# Side-chain preferences of a minibinder against an L domain-like protein

The target is an L domain-like protein from a Marinimicrobia bacterium: MLREITLWGKKFDIEKTQEIELSNINGFIPREIGLLENLIFLNLSRNNLEGEIPAELFKLKKINTINLSYNNLSGSIPKNLGELEKIISLNLQSNKIDGTIPQSIGNLKKLNYLNLSKNLITGNLPIEILKLKKIWYFNLSNNLLSGDVSPEIIDYFSRKRLPIQNLLNGNKIKINLA

The starting design is a helical minibinder of 74 residues: MSKKISEEEFDKLMEILKEFYLKDRQEKNKSSDEELDDLFIDLKRLIFKFFTTGKTYEDVKKAIKEMIEAFEKN

This is the structural model for those sequences.
């Protein structure tokens, strides 16, 4: 049975590691990060990470905070995003992430803070965002999002006091007033 | 002996963060996204502490309010 793994040249105890915060690292996020079953807090912001976010990161059942902002991460947001049952804060801002926002985002019942701004994300805003009951920070600006914003989404942003500019600015989204 | 923060107490801590954010959004000189990112990283680290260190709800609440006050003075 493994007691520890090595990530970015550093050893982490599989059972004891609850927090990772690293700077001055490069390369990829290894899929072995998913072995840290007790991980709660991950901050790898402002590094030189590249490659895709491994789906194994989104299998961590206890994680409540993921900050991968200000890196060079690419590829799409893993489809298993909705498996993050405890996620409260997800920050992927300022990367090269593309693809669409997974519909499973609506499963994130504890999500308070979501920042996907300044990426290359495409497609429509999924209607499943209406399922996010606890969200109070929601930033999708400066992406390649498209389509029309339905009245239900406009009402949702208003009722939640979410600035609609955090959806519209720097995207290709249209508000249909007709 | 061992003190655990309930889900209700955790929600109250998140409400403090939410109320600060909404207030900041309505001020004439709103904080930039970058300023808020830095503050929120620190505040989320504090919330993590109640899962791992045995801090009381009041200890965490006080620390959150002190960080917010320090941020507002700058």
């Amino acid at each position: 049975m493994l007691r520890e793994i090595t990530l970015w040249g550093k050893k982490f105890d599989i059972e004891k590691t609850q927090e990772i915060e690293l700077s001055n690292i490069n390369g990829f996020i290894p899929r072995e990060i998913g072995l840290l079953e007790n991980l709660i807090f991950l901050n790898l912001s402002r590094n030189n990470l590249e490659g895709e976010i491994p789906a194994e990161l989104f299998k961590l059942k206890k994680i409540n905070t993921i900050n991968l902002s200000y890196n060079n991460l690419s590829g799409s947001i893993p489809k298993n995003l909705g498996e993050l049952e405890k996620i409260i804060s997800l920050n992927l801002q300022s990367n090269k992430i593309d693809g669409t926002i997974p519909q499973s985002i609506g499963n994130l019942k504890k999500l308070n803070y979501l920042n996907l701004s300044k990426n290359l994300i495409t497609g429509n805003l999924p209607i499943e965002i209406l399922k996010l009951k606890k969200i109070w920070y929601f930033n999708l600006s400066n992406n390649l999002l498209s389509g029309d914003v339905s009245p239900e989404i406009i009402d949702y942003f208003s009722r939640k006091r979410l600035p609609i500019q955090n959806l519209l600015n720097g995207n290709k989204i249209k508000i249909n007033l007709a | 002996m061992s003190k655990k923060i309930s889900e209700e107490e955790f929600d109250k801590l998140m409400e403090i963060l939410k109320e600060f954010y909404l207030k900041d959004r309505q001020e004439k000189n709103k904080s930039s996204d970058e300023e808020l990112d830095d503050l929120f990283i620190d505040l989320k680290r504090l919330i993590f502490k109640f899962f791992t260190t045995g801090k009381t709800y009041e200890d965490v609440k006080k620390a959150i309010k002190e960080m917010i006050e320090a941020f507002e003075k700058n």

The site consists mostly of target strands and loops. It offers aromatic and aliphatic surfaces (I40, F41, I88, Y113, W136, Y137), small polar groups (T65, S89, N91), and both acidic (E19, E21) and basic residues (K110, K134, R161). The binder meets it with helices 1 and 2.

All structures and binding outcomes here are computer predictions, not measurements. Each mutant is made from, and compared with, the best design so far, called the template. Residues belong to the binder unless identified as the target's.

## L17I and L22R

In the L17I/L22R mutant, predicted recognition of the target is intact. On helix 1, isoleucine rests against target W136 as leucine does. R22 still touches target R161 and adds a hydrogen bond to the backbone of target K160, a gain that repulsion between the arginines may cancel. The template stands.

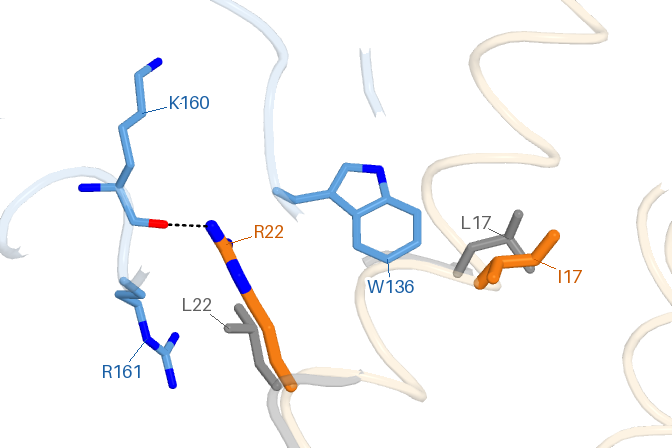
L17I and L22R are shown with target W136, K160 and R161, with old side chains gray, new ones orange and target residues blue. Here and below, any dashes link polar atoms that lie close in one sampled model; the text follows the consensus of the predictions, so the two can differ.

## R25K, F40W and F48P

Our model estimates that R25K/F40W/F48P greatly diminishes binding, and it is discarded. No reliable complex emerges. In the template, R25 meets target P163, F40 meets target Y113 and W136, and F48 covers target Q18, E19, I40 and F41. Proline is the likeliest culprit, since it removes that covering ring and can distort helix 2.

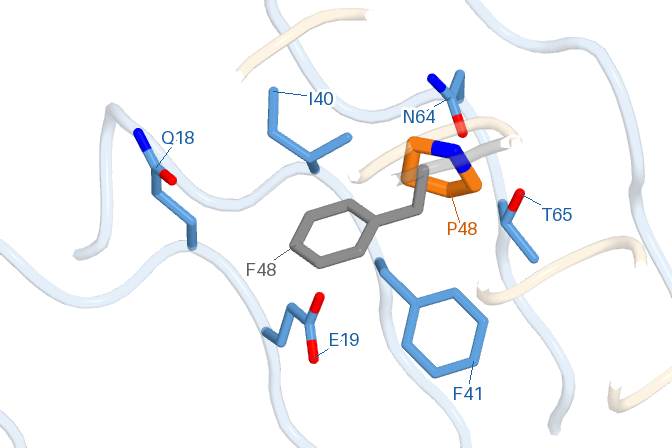
F48P is shown with target Q18, E19, I40 and F41.

## L17A, L22K and K44L

With L17A/L22K/K44L, the binder is expected to grip about as tightly as the template, which is retained. A17 no longer reaches target W136, K22 sits near the like-charged target R161, and L44 leaves target S89 and Y113 for I88. The binder shifts, and new contacts, including a salt bridge from E7 to target K134, may compensate.

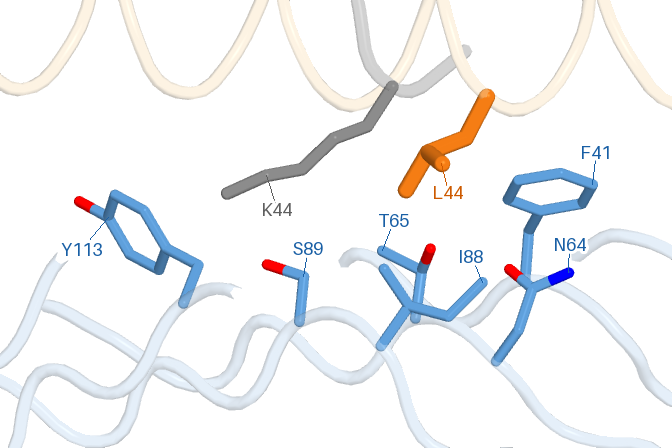
K44L is shown with target I88, S89 and Y113.

## Y21V, R25W and D38Q

In the Y21V/R25W/D38Q mutant, predicted recognition is far poorer, so it is dropped. The model cannot place this binder with confidence. D38 has little contact to lose, which points toward the loss of Y21's ring from target W136 and Y137, or the bulky tryptophan replacing R25 beside target P163.

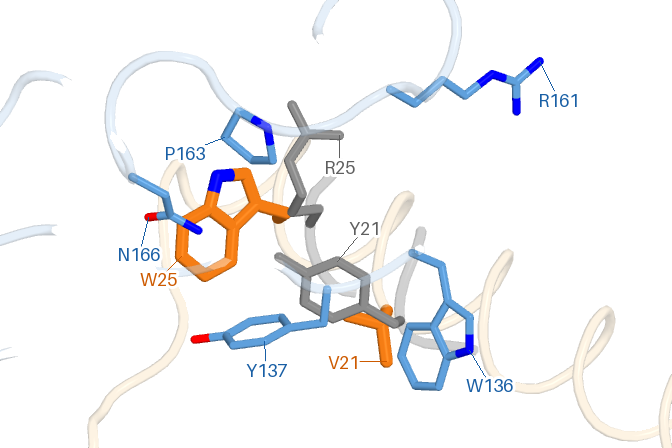
Y21V and R25W are shown with target W136, Y137 and P163.

## F40W and K44L

The model estimates that F40W/K44L boosts binding, making this the new template. On helix 2, W40 preserves packing against target Y113 and W136 and takes over K44's hydrogen bond to target S89. L44 settles against target T65, and I41 gains target F41. Tryptophan plausibly suits this patch by combining a broad ring with a hydrogen-bond donor, although neither mutation is tested alone.

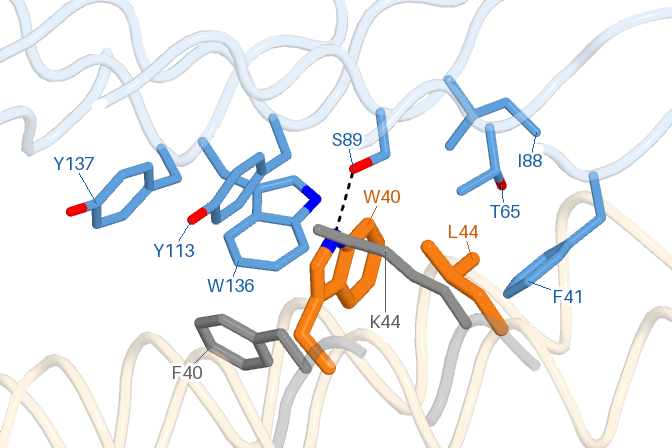
F40W and K44L are shown with target T65, S89, Y113 and W136.

## D11P and D37E

Once D11P and D37E are made, the predicted grip loosens, and neither is kept. P11 forfeits the salt bridge to target K134, while the longer E37 moves its hydrogen bond from target Y113 to N91. Proline may also disturb helix 1, which could matter more than either contact.

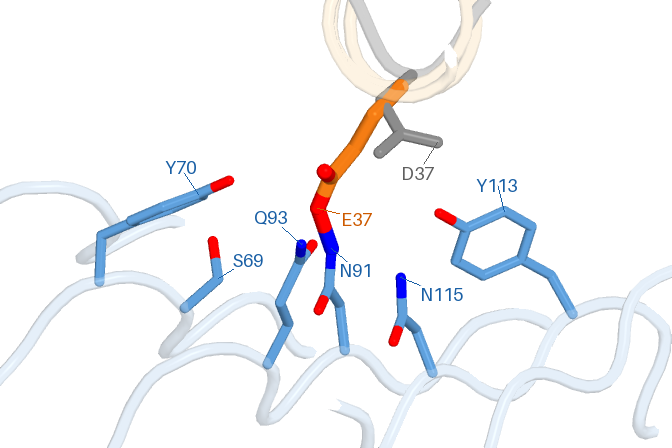
D37E is shown with target N91 and Y113.

## Y21A, R25L and R45V

Modelled recognition is much poorer in the Y21A/R25L/R45V mutant, which is set aside. No dependable structure results. Alanine lacks the ring that lies on target W136 and Y137, valine cannot replace R45's salt bridge to target E21, and position 25 loses its charge. Any of these could contribute.

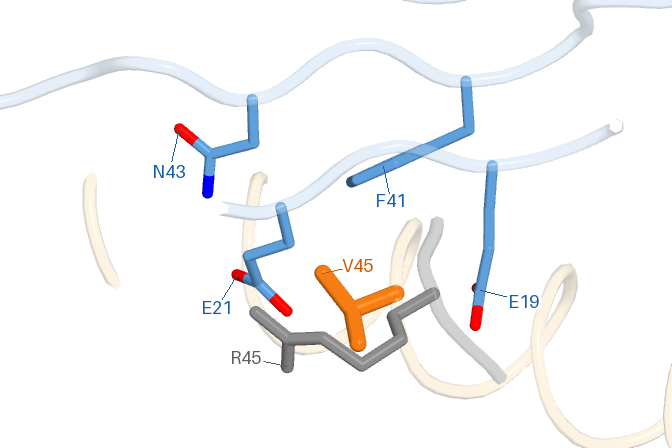
R45V is shown with target E21 and F41.

## F10H, L22F, E34D and E72K

By the model's estimate, F10H/L22F/E34D/E72K improves binding, and all four mutations enter the template. Whereas L22 only grazes target R161, F22 lies against both R161 and W136 of the target. H10 keeps contact with target I88, D34 merely brushes target Y70, and K72 on helix 3 makes no lasting contact. F22 is the most plausible contributor, since aromatic rings pair well with tryptophan and arginine, but its effect is not isolated.

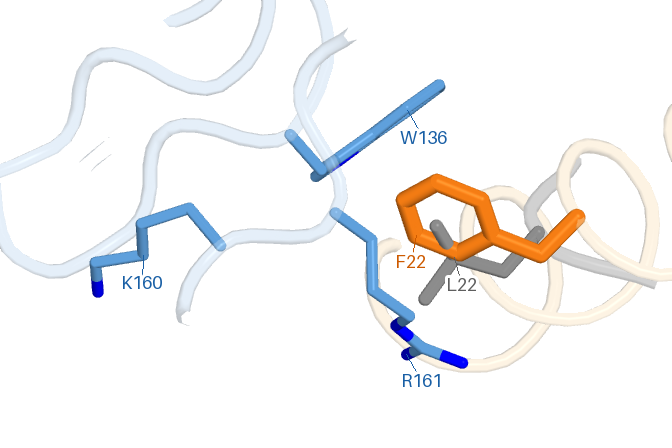
L22F is shown with target W136, K160 and R161.

## D11W, D37Y and L44I

With D11W/D37Y/L44I, the computed grip roughly matches the template's, so nothing is carried forward. W11 exchanges a salt bridge for packing against target K110 and K134. Y37 spreads over target N67, N91 and Y113 and hydrogen-bonds to target S89, while W40 loses its bond to that serine. Position 44 remains marginal. Gains and losses apparently balance.

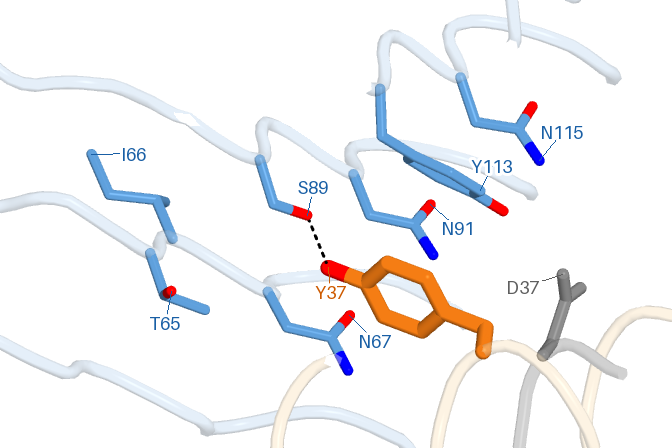
D37Y is shown with target N67, S89, N91 and Y113.

## L17I, Y21F and F48Y

In the L17I/Y21F/F48Y mutant, predicted recognition is better, and it becomes the template. I17 engages target W136, which L17 by now scarcely reaches. F21 keeps target W136 but releases Y137, and Y48 covers the same patch as F48. R25 and W40 also gain contact with target P163 and I88, respectively. A closer overall fit may explain the improvement.

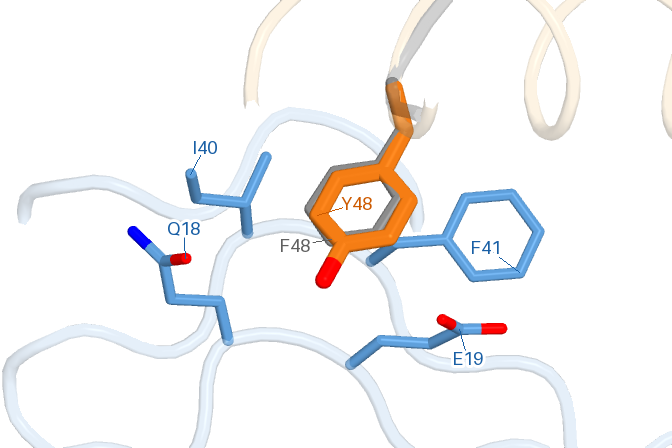
F48Y is shown with target Q18, E19, I40 and F41.

## E7W, F21V, R25V and W40G

The model estimates that E7W/F21V/R25V/W40G sharply reduces binding, and it is rejected. No trustworthy arrangement is found. The mutations remove E7's salt bridge to target K110, the arginine beside target P163, and two rings that meet target W136. Lost aromatic packing is a likely cause, and glycine may also weaken helix 2.

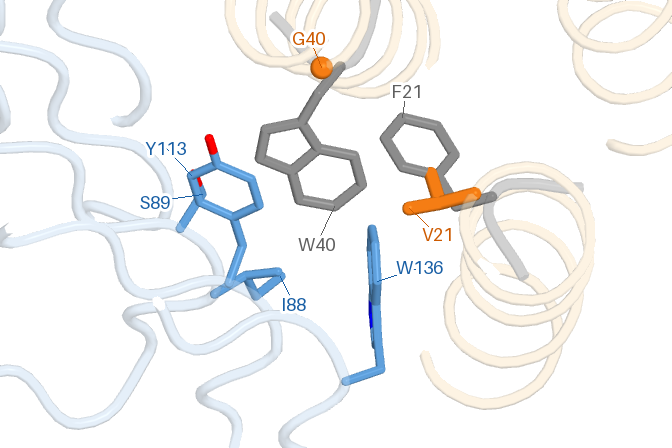
W40G and F21V are shown with target I88, S89, Y113 and W136.

## F21Y and T52R

After F21Y and T52R, the binder is predicted to hold about as tightly as before, and the template stays. Y21 regains target Y137, and R52 hydrogen-bonds to target Q18, which threonine only skims. These added contacts bring no evident benefit, suggesting that either ring serves at position 21.

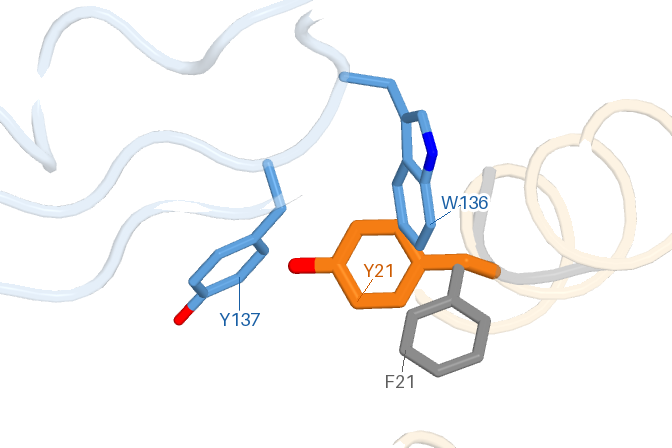
F21Y is shown with target W136 and Y137.

## R25K, D34V and Y48V

Predicted recognition is preserved in the R25K/D34V/Y48V mutant, leaving the template unchanged. K25 loses target P163, and V34 loses a hydrogen bond to target Y70. V48 still contacts target E19, I40 and F41, so a ring seems dispensable there. A new salt bridge from D38 to target R46 may offset the losses.

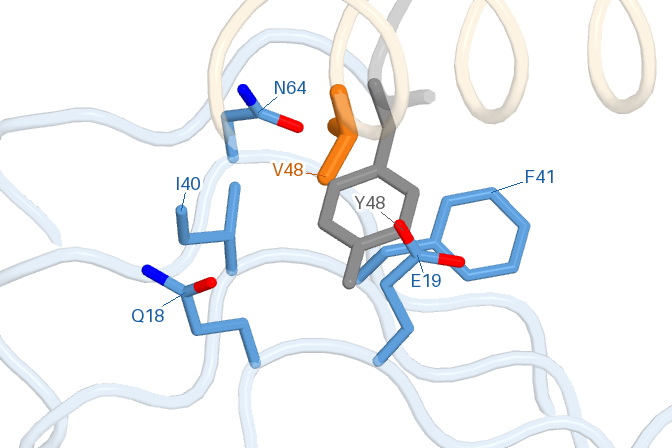
Y48V is shown with target Q18, E19, I40 and F41.

## K18S, R25K and T52A

The model finds binding essentially unchanged by K18S/R25K/T52A, which is not adopted. S18 still touches target W136 and removes a positive charge near target R161. K25 and A52 make no persistent contact, suggesting that their predecessors' contacts with target P163 and Q18 are minor or compensated.

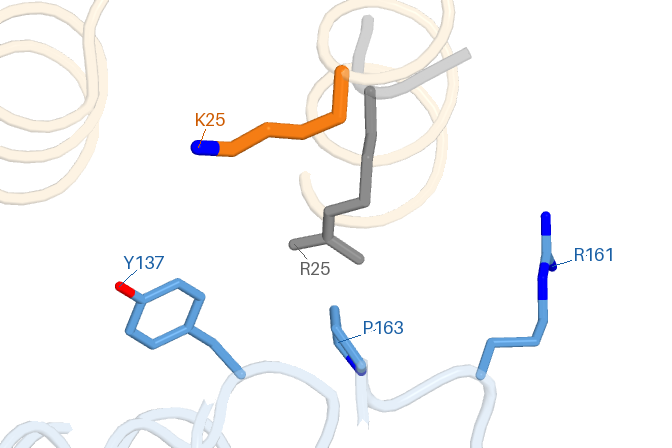
R25K is shown with target Y137, R161 and P163.

## R25K, D37G, W40F and I41T

With R25K/D37G/W40F/I41T, the expected grip is about the same, and the template is kept. K25 leaves target P163, G37 gives up the hydrogen bond to target Y113, and F40 retains tryptophan's packing partners without bonding to target S89. New hydrogen bonds, including one from T41 to target N67, may make up the difference.

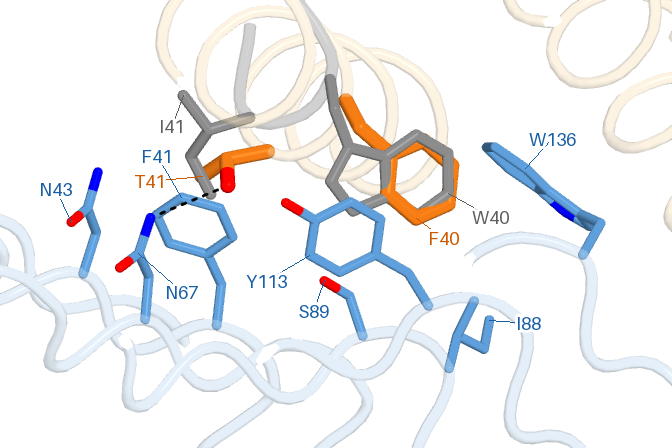
W40F and I41T are shown with target N67, S89, Y113 and W136.

## F22Y, W40H, R45V and Y48H

In the F22Y/W40H/R45V/Y48H mutant, predicted recognition is far poorer, and it is discarded. Y22 bonds to the backbone of target K160 but leaves target W136. H40 keeps the bond to target S89 yet loses packing on target I88 and S89, and H48 loses target Q18. V45 still touches target F41 but cannot pair with target E21. Thinner packing and the missing salt bridge probably combine.

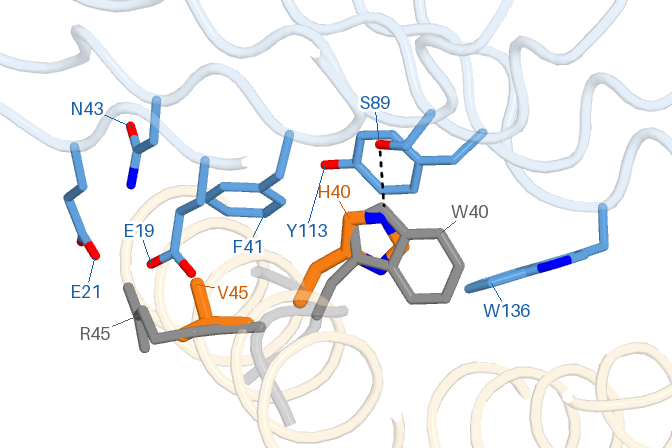
W40H and R45V are shown with target E21, F41, S89, Y113 and W136.

## The final design and what the target favors

The best design is the template established by L17I/Y21F/F48Y: MSKKISEEEHDKLMEIIKEFFFKDRQEKNKSSDDELDDLWIDLLRLIYKFFTTGKTYEDVKKAIKEMIEAFKKN

It carries F10H, L17I, Y21F, L22F, E34D, F40W, K44L, F48Y and E72K. It is predicted to bind far better than the starting design, through a confidently modelled interface.

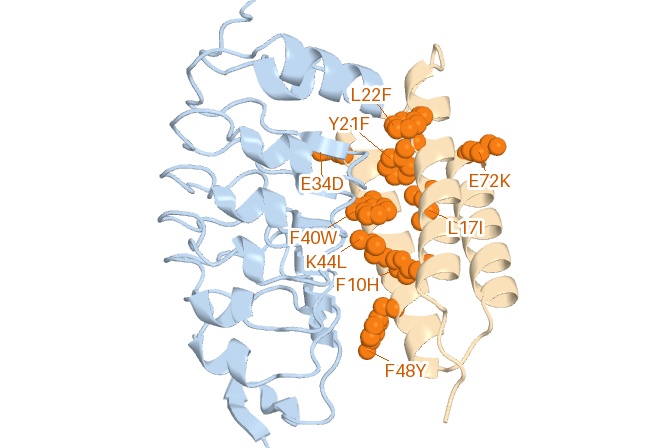
The final complex is shown with the target pale blue, the binder pale orange and the mutated side chains as orange spheres.

The predictions favor a hydrophobic cluster around target W136, built from I17 and aromatic residues at 21, 22 and 40. Phenylalanine or tyrosine serves at 21. Position 40 suits tryptophan, or phenylalanine in the combination tested, spanning target I88, S89, Y113 and W136. Further along helix 2, they favor arginine at 45 opposite target E21, and a side chain at 48, aromatic or valine, that covers target I40 and F41. Positions 11, 18, 34, 37, 44 and 52 appear more permissive.

The predictions disfavor proline within the binding helices, small residues at 21, glycine or histidine at 40, and valine at 45. These preferences are inferred from combined mutations. In particular, every loss of the ring at 21 accompanies a loss of charge at 25, so the cautious choice keeps both the ring and an arginine or lysine.